# Designing a minibinder against a type III secretion chaperone

A binder at this site has to cover hydrophobic side chains while satisfying the polar backbone of a β-strand edge and the acidic groups nearby. The target was a type III secretion system chaperone from a Candidatus Competibacteraceae bacterium, and the binder had 88 residues. All structures were modeled, and their effects on binding are estimates that no experiment has tested.

Target sequence: MSDIEQLQLTMKALGPILQPELISQHSATQWSILFDEDTLIELEYDPQLKQLSLCSALGSPAQDRLLSTLQASLVYNFLWKNTGGIVLALNAPDGELMQLYQLALDEYDTQLLCSVIANFAEKAATWRKLLAAGGINLDDAGVVPSDTLPLNPDTAIRV

Starting binder: QIRILYMKDLDEEDRERVESVVEAVDEGNPEAIMALLADVMSRVQANADDPEESPRLRRLARRFFVIIFRFFFDEDLRRRLRRLLFRR

Folding the sequences together gives this model.
């Protein structure tokens, strides 16, 4: 069974476990998972790198919080040890904030993919809520409030 | 070729509409895709204040968007549609 066929079976197996609204395959290497009404995850597999990429659009902050929100996003990226590899980016200068993650696949393990996708979706939903509330303000010292960032809660995960 | 790997239950009418969109994408029929999308978007607008129909129609429209998303190569159009359908 090819890598792509194994991924398709794995993606299908996620449905009953994660119970999203929809899982669709758009090509041999591209899938979408729609959770509830708000969170859409797009997945793409690179067979040369054996790497699965996840992305989700988070939205945009209020105009008066744009700079501080982008600064907080860059601080978030700097805290990579606490994001598990989740990265934030703009998709265009006037675009949306995007959540990105990349996973190297040696084995097509359904439990691993479920865990990764569930955590990615939870963090995306948290960022979407922050942006829908207008975005992020810096504190009085010009520092990002650490309690507001959707970091991995899991300082206890053993790597 | 598009495949639906998993979909939560829909009523029969909405399921048939989703299946029609899948068929239109598989045939490469842009006029059929746009007609189906225009119909659902018109229904969303017409029922925006209906507390039962508006959420149902928006869920249906989001599924249409996911299915047709890769059919459009224009990134600006895809971005605008995503913003329209996934905002409150």
């Amino acid at each position: 069974m090819s890598d792509i066929e194994q991924l398709q079976l794995t993606m299908k197996a996620l449905g009953p476990i994660l119970q999203p609204e929809l899982i669709s395959q758009h090509s041999a290497t591209q899938w979408s998972i729609l959770f509830d009404e708000d969170t859409l995850i797009e997945l793409e597999y690179d067979p040369q790198l054996k790497q699965l990429s996840l992305c989700s659009a988070l939205g945009s902050p209020a105009q008066d919080r744009l700079l501080s929100t982008l600064q907080a996003s860059l601080v978030y990226n700097f805290l990579w040890k606490n994001t598990g590899g989740i990265v934030l980016a703009l998709n265009a200068p006037d675009g949306e904030l995007m959540q990105l993650y990349q996973l190297a696949l040696d084995e097509y393990d359904t439990q691993l993919l479920c865990s990764v996708i569930a955590n990615f979706a939870e963090k995306a939903a948290t960022w979407r809520k922050l942006l829908a509330a207008g975005g992020i303000n810096l504190d009085d010292a010009g520092v990002v409030p650490s309690d507001t960032l959707p970091l991995n809660p899991d300082t206890a995960i053993r790597v | 070729q598009i495949r639906i790997l998993y979909m939560k239950d829909l009523d029969e009418e909405d399921r048939e509409r989703v299946e029609s969109v899948v068929e239109a994408v598989d045939e490469g029929n842009p006029e059929a895709i746009m007609a189906l999308l225009a119909d659902v978007m018109s229904r969303v607008q017409a029922n925006a204040d209906d507390p039962e129909e508006s959420p149902r129609l928006r869920r249906l429209a989001r599924r249409f968007f996911v299915i047709i998303f890769r059919f459009f190569f224009d990134e600006d159009l895809r971005r605008r549609l995503r913003r329209l359908l996934f905002r409150r």

In the starting model, binder strand 1 paired with the target's edge strand, helix 3 lay across its sheet, and helix 4 reached toward target E96 and R128. Each step made substitutions in the best binder so far, the incumbent, and was compared with it.

## 1. K8->E + R70->N

For the binder carrying K8->E + R70->N, predicted association was strongly disfavored relative to the starting design, and no reliable pose emerged. Binder K8, just past strand 1, had lain against target Q19, P20 and E21, while R70 in helix 3 had formed a salt bridge with target E42. Removing positive charge beside these glutamates may have been costly, but the two effects could not be separated.

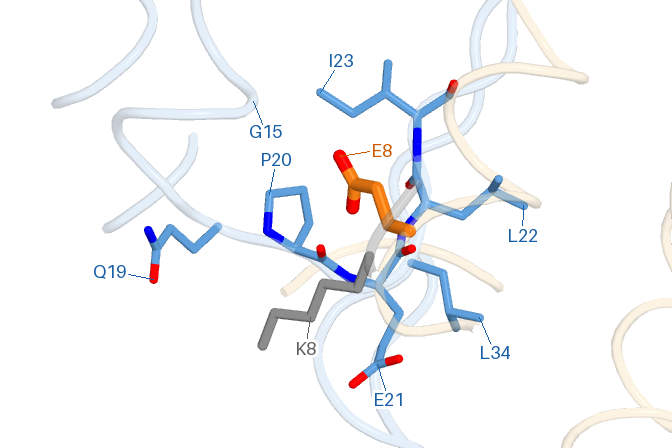
K8->E overlaid on the earlier pose near target Q19, P20 and E21, with the old side chain gray, the new one orange and target residues blue. Each close-up shows one of several predicted models, with close polar atoms joined by dashes; the description keeps to bonds found in a majority of the models.

## 2. R3->T

R3->T probably left the binder holding the target more tightly, according to the prediction, and was carried forward. This strand 1 position kept its backbone hydrogen bond with target Q25 but gave up one to target Q8, and binder K8 lost touch with target Q19. Lost contacts do not explain a gain; perhaps β-branched threonine helped by favoring the strand conformation.

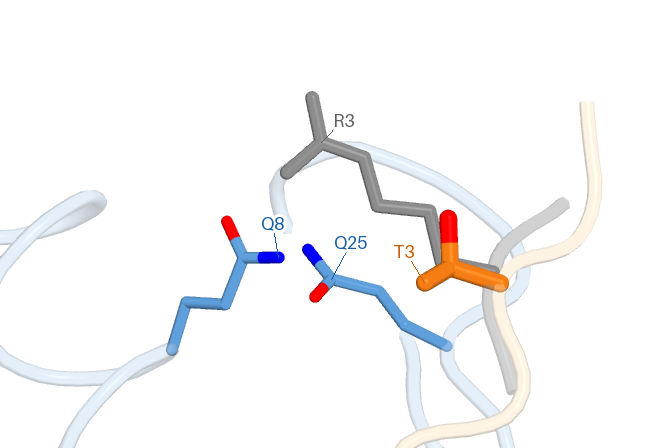
R3->T with target Q8 and Q25.

## 3. Y6->L

Y6->L, applied to the incumbent, was predicted to yield a far looser binder, with no dependable placement on the target. Binder Y6 had paired its backbone with target I23 and rested against target G15, P16, Q19 and P20. Flat aromatic rings fit well against glycine and proline, a fit that the shorter, branched leucine presumably could not reproduce.

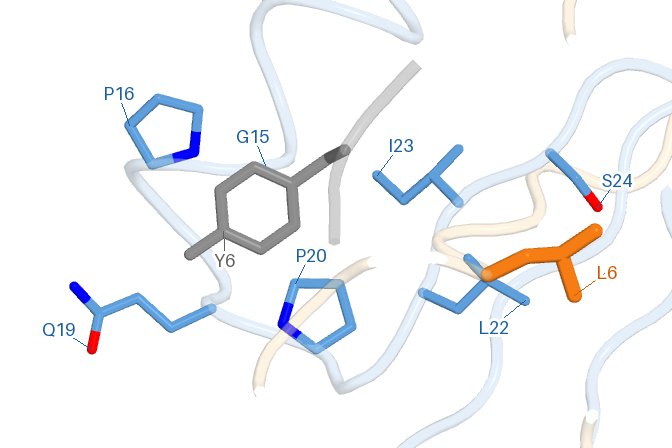
Y6->L superimposed on the earlier pose, beside target G15, P16, Q19 and P20.

## 4. T3->L

The strand substitution T3->L sharply weakened computed binding and left the pose uncertain. Binder T3 had contributed only its backbone bond with target Q25, so lost side-chain contacts offered no explanation. Leucine lacks both threonine's β-branch and the polarity of threonine and arginine, and may have suited this spot poorly.

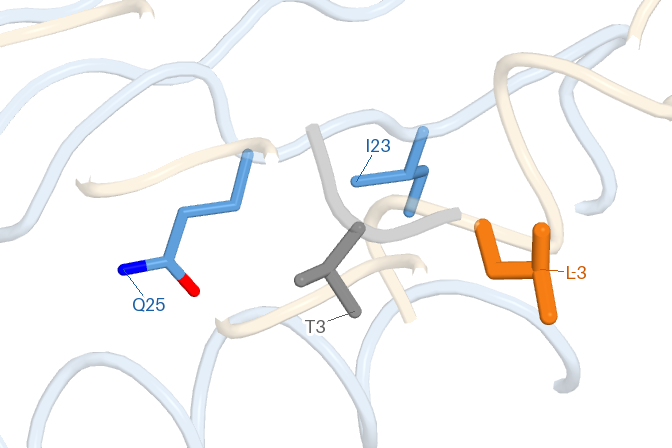
T3->L placed on the earlier pose, with target I23 and Q25.

## 5. F65->Y

With F65->Y, modeled association was favored over the incumbent, which this variant replaced. In helix 3, the phenylalanine had packed against target L40, whereas the tyrosine only grazed it. Elsewhere, binder I2 gained contact with target S24, and binder L5 with target Q8. The new hydroxyl had no evident partner, so the benefit may have come from a small shift in how the binder sat.

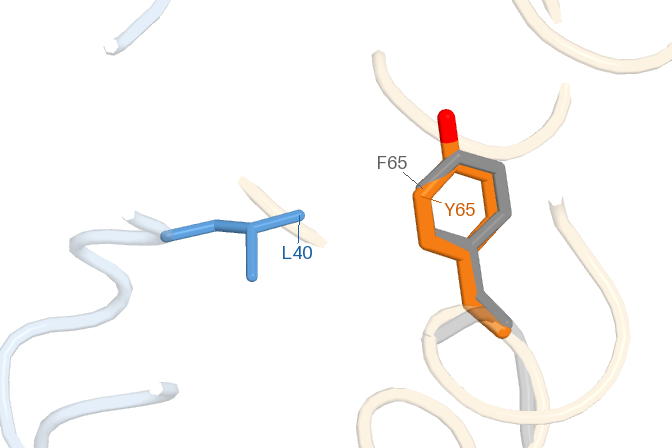
F65->Y next to target L40.

## 6. L5->P + R70->E

L5->P + R70->E was expected to leave the binder attached much less tightly, and the complex could not be modeled with confidence. Binder L5 had touched target Q8, M11, K12, I23 and Q25 and paired with the I23 backbone; proline has no amide hydrogen to donate to strand pairing. Glutamate at binder position 70 replaced the salt-bridge partner of target E42 with a like charge. Either could have caused the loss.

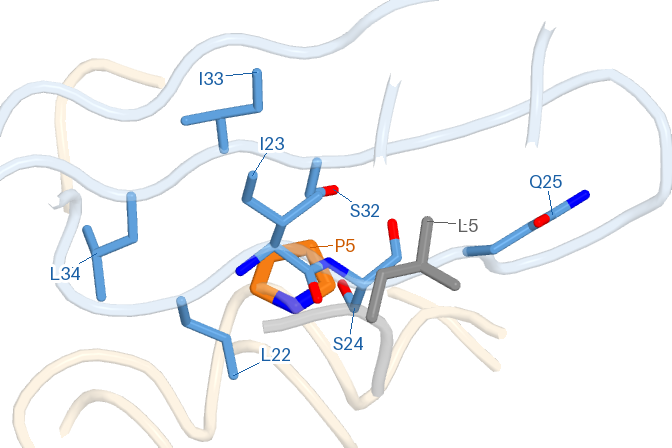
L5->P mapped onto the earlier pose, near target L22, I23, S24 and Q25.

## 7. M7->R + R70->K

M7->R + R70->K yielded a looser binder in the prediction. Binder M7, in strand 1, had packed on target L22, but arginine only brushed L22 and E21. Lysine at binder position 70 stayed against target H26 yet lost the hydrogen bond to it and the salt bridge with target E42. Charge alone evidently did not preserve arginine's contacts, although the poorer packing at position 7 could also account for the outcome.

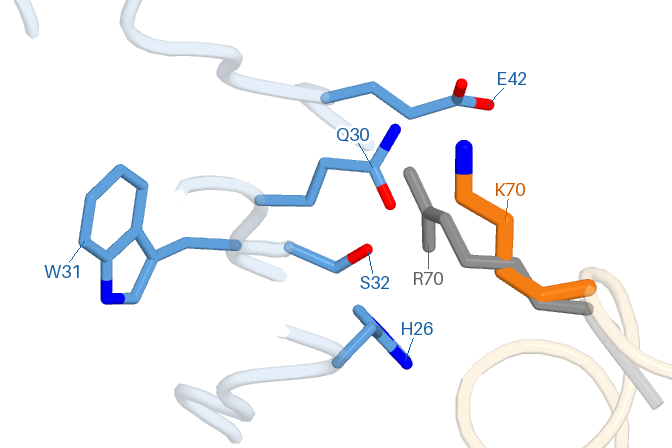
R70->K among target H26, Q30, S32 and E42.

## 8. F86->K + R87->Y

The C-terminal pair F86->K + R87->Y greatly weakened predicted binding, leaving no trustworthy pose. Binder F86, in helix 4, had covered target L34, D38 and L40, and its backbone had bonded to target R128, which binder R87 hardly reached. Putting a charge on the leucine patch seems the likelier cause, though neither substitution was tried alone.

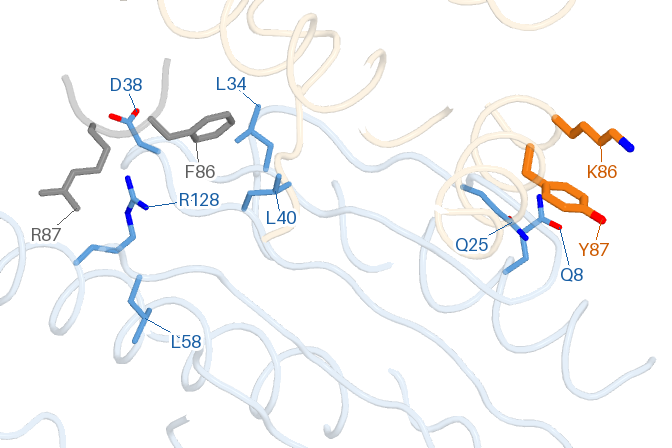
F86->K + R87->Y laid over the earlier pose, with target L34, D38, L40 and R128.

## 9. M7->Y

For the binder carrying M7->Y, computed association was less favorable than for the incumbent. Tyrosine still packed on target L22, while binder L5 lost contact with target Q8. Like arginine in step 7, tyrosine is larger and more polar than methionine, whose flexible nonpolar chain may simply have fitted better here.

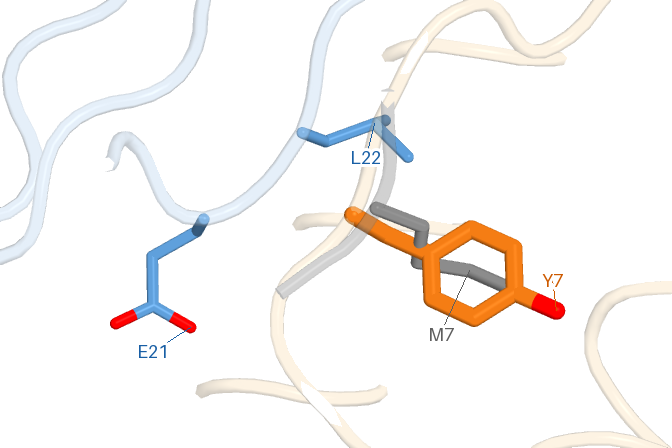
M7->Y beside target E21 and L22.

## 10. I67->L + R87->N

I67->L + R87->N was predicted to leave the binder bound more tightly, and both substitutions were kept. In helix 3, leucine packed against target L22, which isoleucine had scarcely touched. In the terminal loop, asparagine hydrogen-bonded to target R128 and removed a positive charge from its vicinity. Either might have helped, despite binder I2 losing target S24 and H26, and binder L5 losing target Q8.

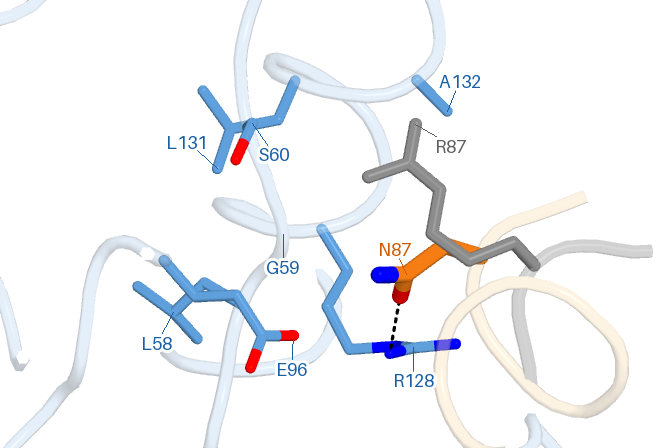
R87->N near target G59, E96 and R128.

## 11. L5->T

L5->T yielded a binder about equivalent to the incumbent in predicted affinity, and was not adopted. Threonine gave up packing on target M11, I23 and Q25, but retained K12 and the strand pairing, and added a hydrogen bond to the I23 backbone. Binder I2 also regained target H26. The new bond and threonine's strand preference may have offset the lost packing.

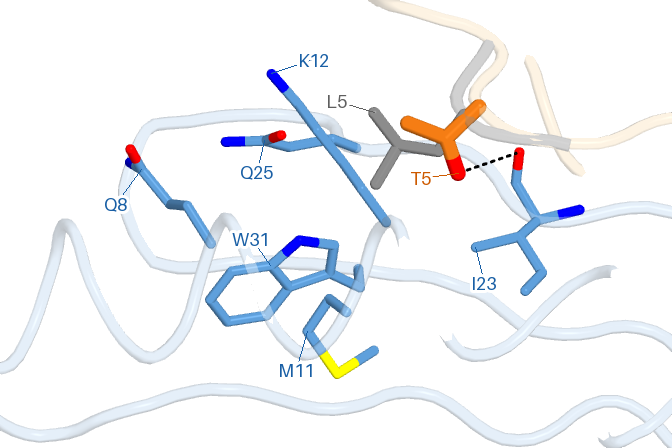
L5->T with target M11, K12, I23 and Q25.

## 12. Y6->L

Y6->L, now in a binder carrying Y65, L67 and N87, again weakened modeled binding severely and gave no credible pose. The tyrosine had still been resting on target G15, P16, Q19, P20 and I23. The repeat suggested that the intervening gains had not relieved the dependence on this ring.

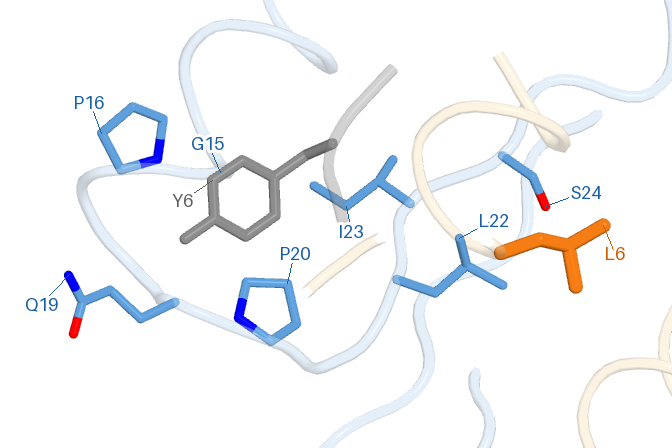
Y6->L overlaid on the earlier pose, against target G15, P16, P20 and I23.

## 13. V66->A

With V66->A, predicted association was favored, and the variant became the incumbent. Valine in helix 3 had touched target L22, L34 and L40. Alanine kept only L34 of these, but its backbone now hydrogen-bonded to target H26 and S32, and binder F69 packed on both. Binder I2 regained target H26, while N87 lost its bond to target R128. The smaller side chain probably let the helix settle closer to the sheet, and alanine also favors helices more than valine does.

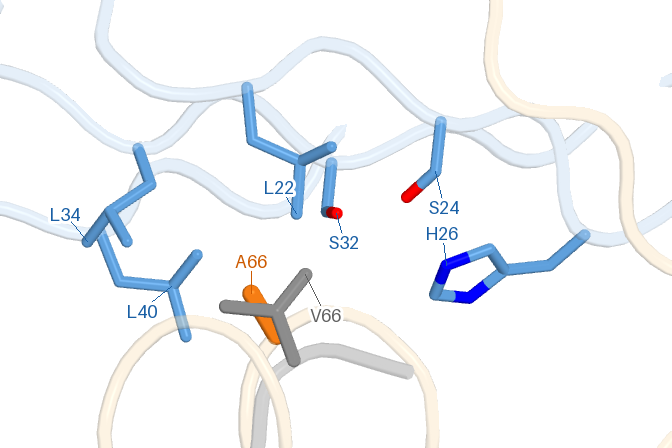
V66->A among target L22, H26, S32, L34 and L40.

## 14. N87->T

N87->T was expected to leave the binder attached about as tightly as before, so asparagine stayed. By now it made only glancing contact with target G59 and R128, and threonine likewise just skimmed R128. With so little interaction, these small polar residues appeared interchangeable.

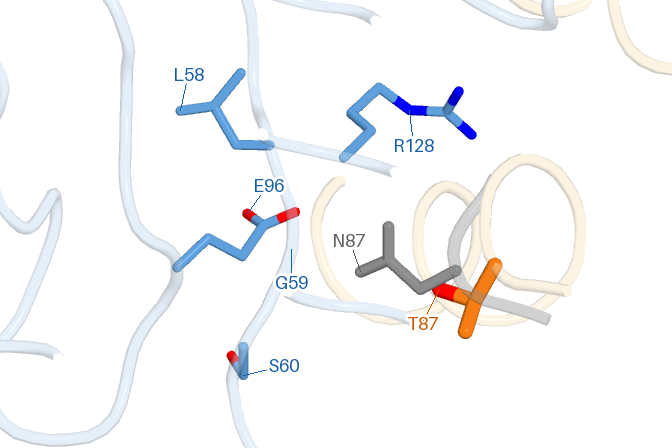
N87->T near target G59 and R128.

## 15. R79->H

R79->H gave a binder roughly level with the incumbent in computed affinity, and was not retained. Arginine in helix 4 had hydrogen-bonded to the backbone of target N91. Histidine instead packed on and bonded to target E96, while binder E75 picked up N91. One set of polar contacts apparently compensated for the other.

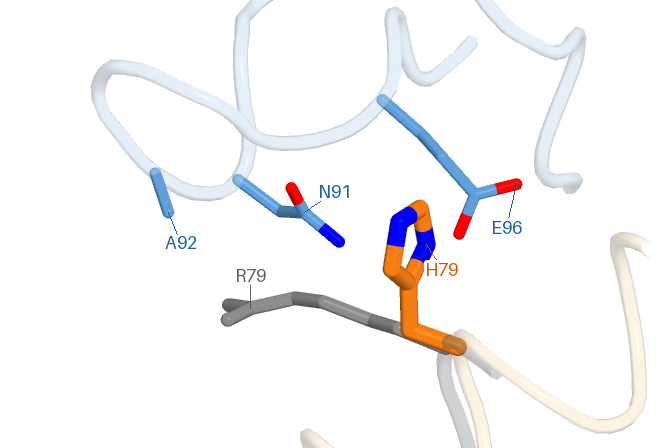
R79->H with target N91, A92 and E96.

## The resulting design

The best design came from step 13 and carried R3->T + F65->Y + V66->A + I67->L + R87->N. Its predicted binding was far better than that of the starting design, and its interface was modeled with confidence.

Final binder: QITILYMKDLDEEDRERVESVVEAVDEGNPEAIMALLADVMSRVQANADDPEESPRLRRLARRFYALIFRFFFDEDLRRRLRRLLFNR

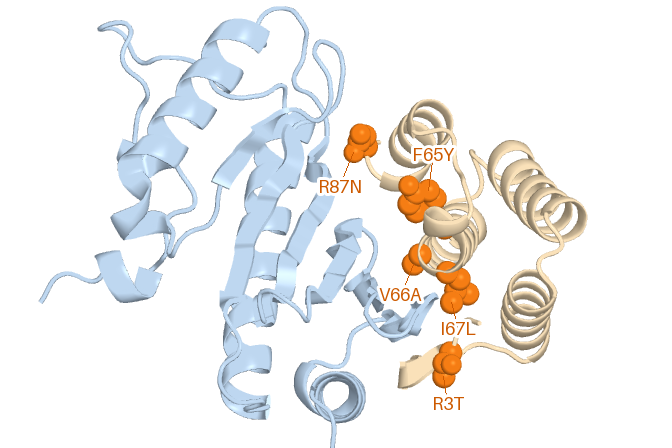
The final complex, with the target pale blue, the binder pale orange and side chains that differ from the start as orange spheres.

## What this target wants

The predictions favored a binder strand paired with target E21, I23 and Q25. Along it, they preferred threonine at position 3, tyrosine at 6 against target G15, P16 and P20, and methionine at 7 on target L22. Position 5 accepted leucine or threonine. Leucine at 3 or 6 and tyrosine at 7 are best avoided, as, probably, is proline within the strand.

In binder helix 3, the models favored tyrosine at 65 and a small residue at 66, with F69 lying on the sheet. Leucine at 67 reached target L22, although its benefit was never isolated. Binder K8, R70 and F86 were replaced only in paired substitutions, all unfavorable, so the cautious choice is to keep lysine by target E21, arginine by target H26, and an aromatic ring over target L34 and L40. Peripheral positions 79 and 87 each tolerated the polar alternative tried alone.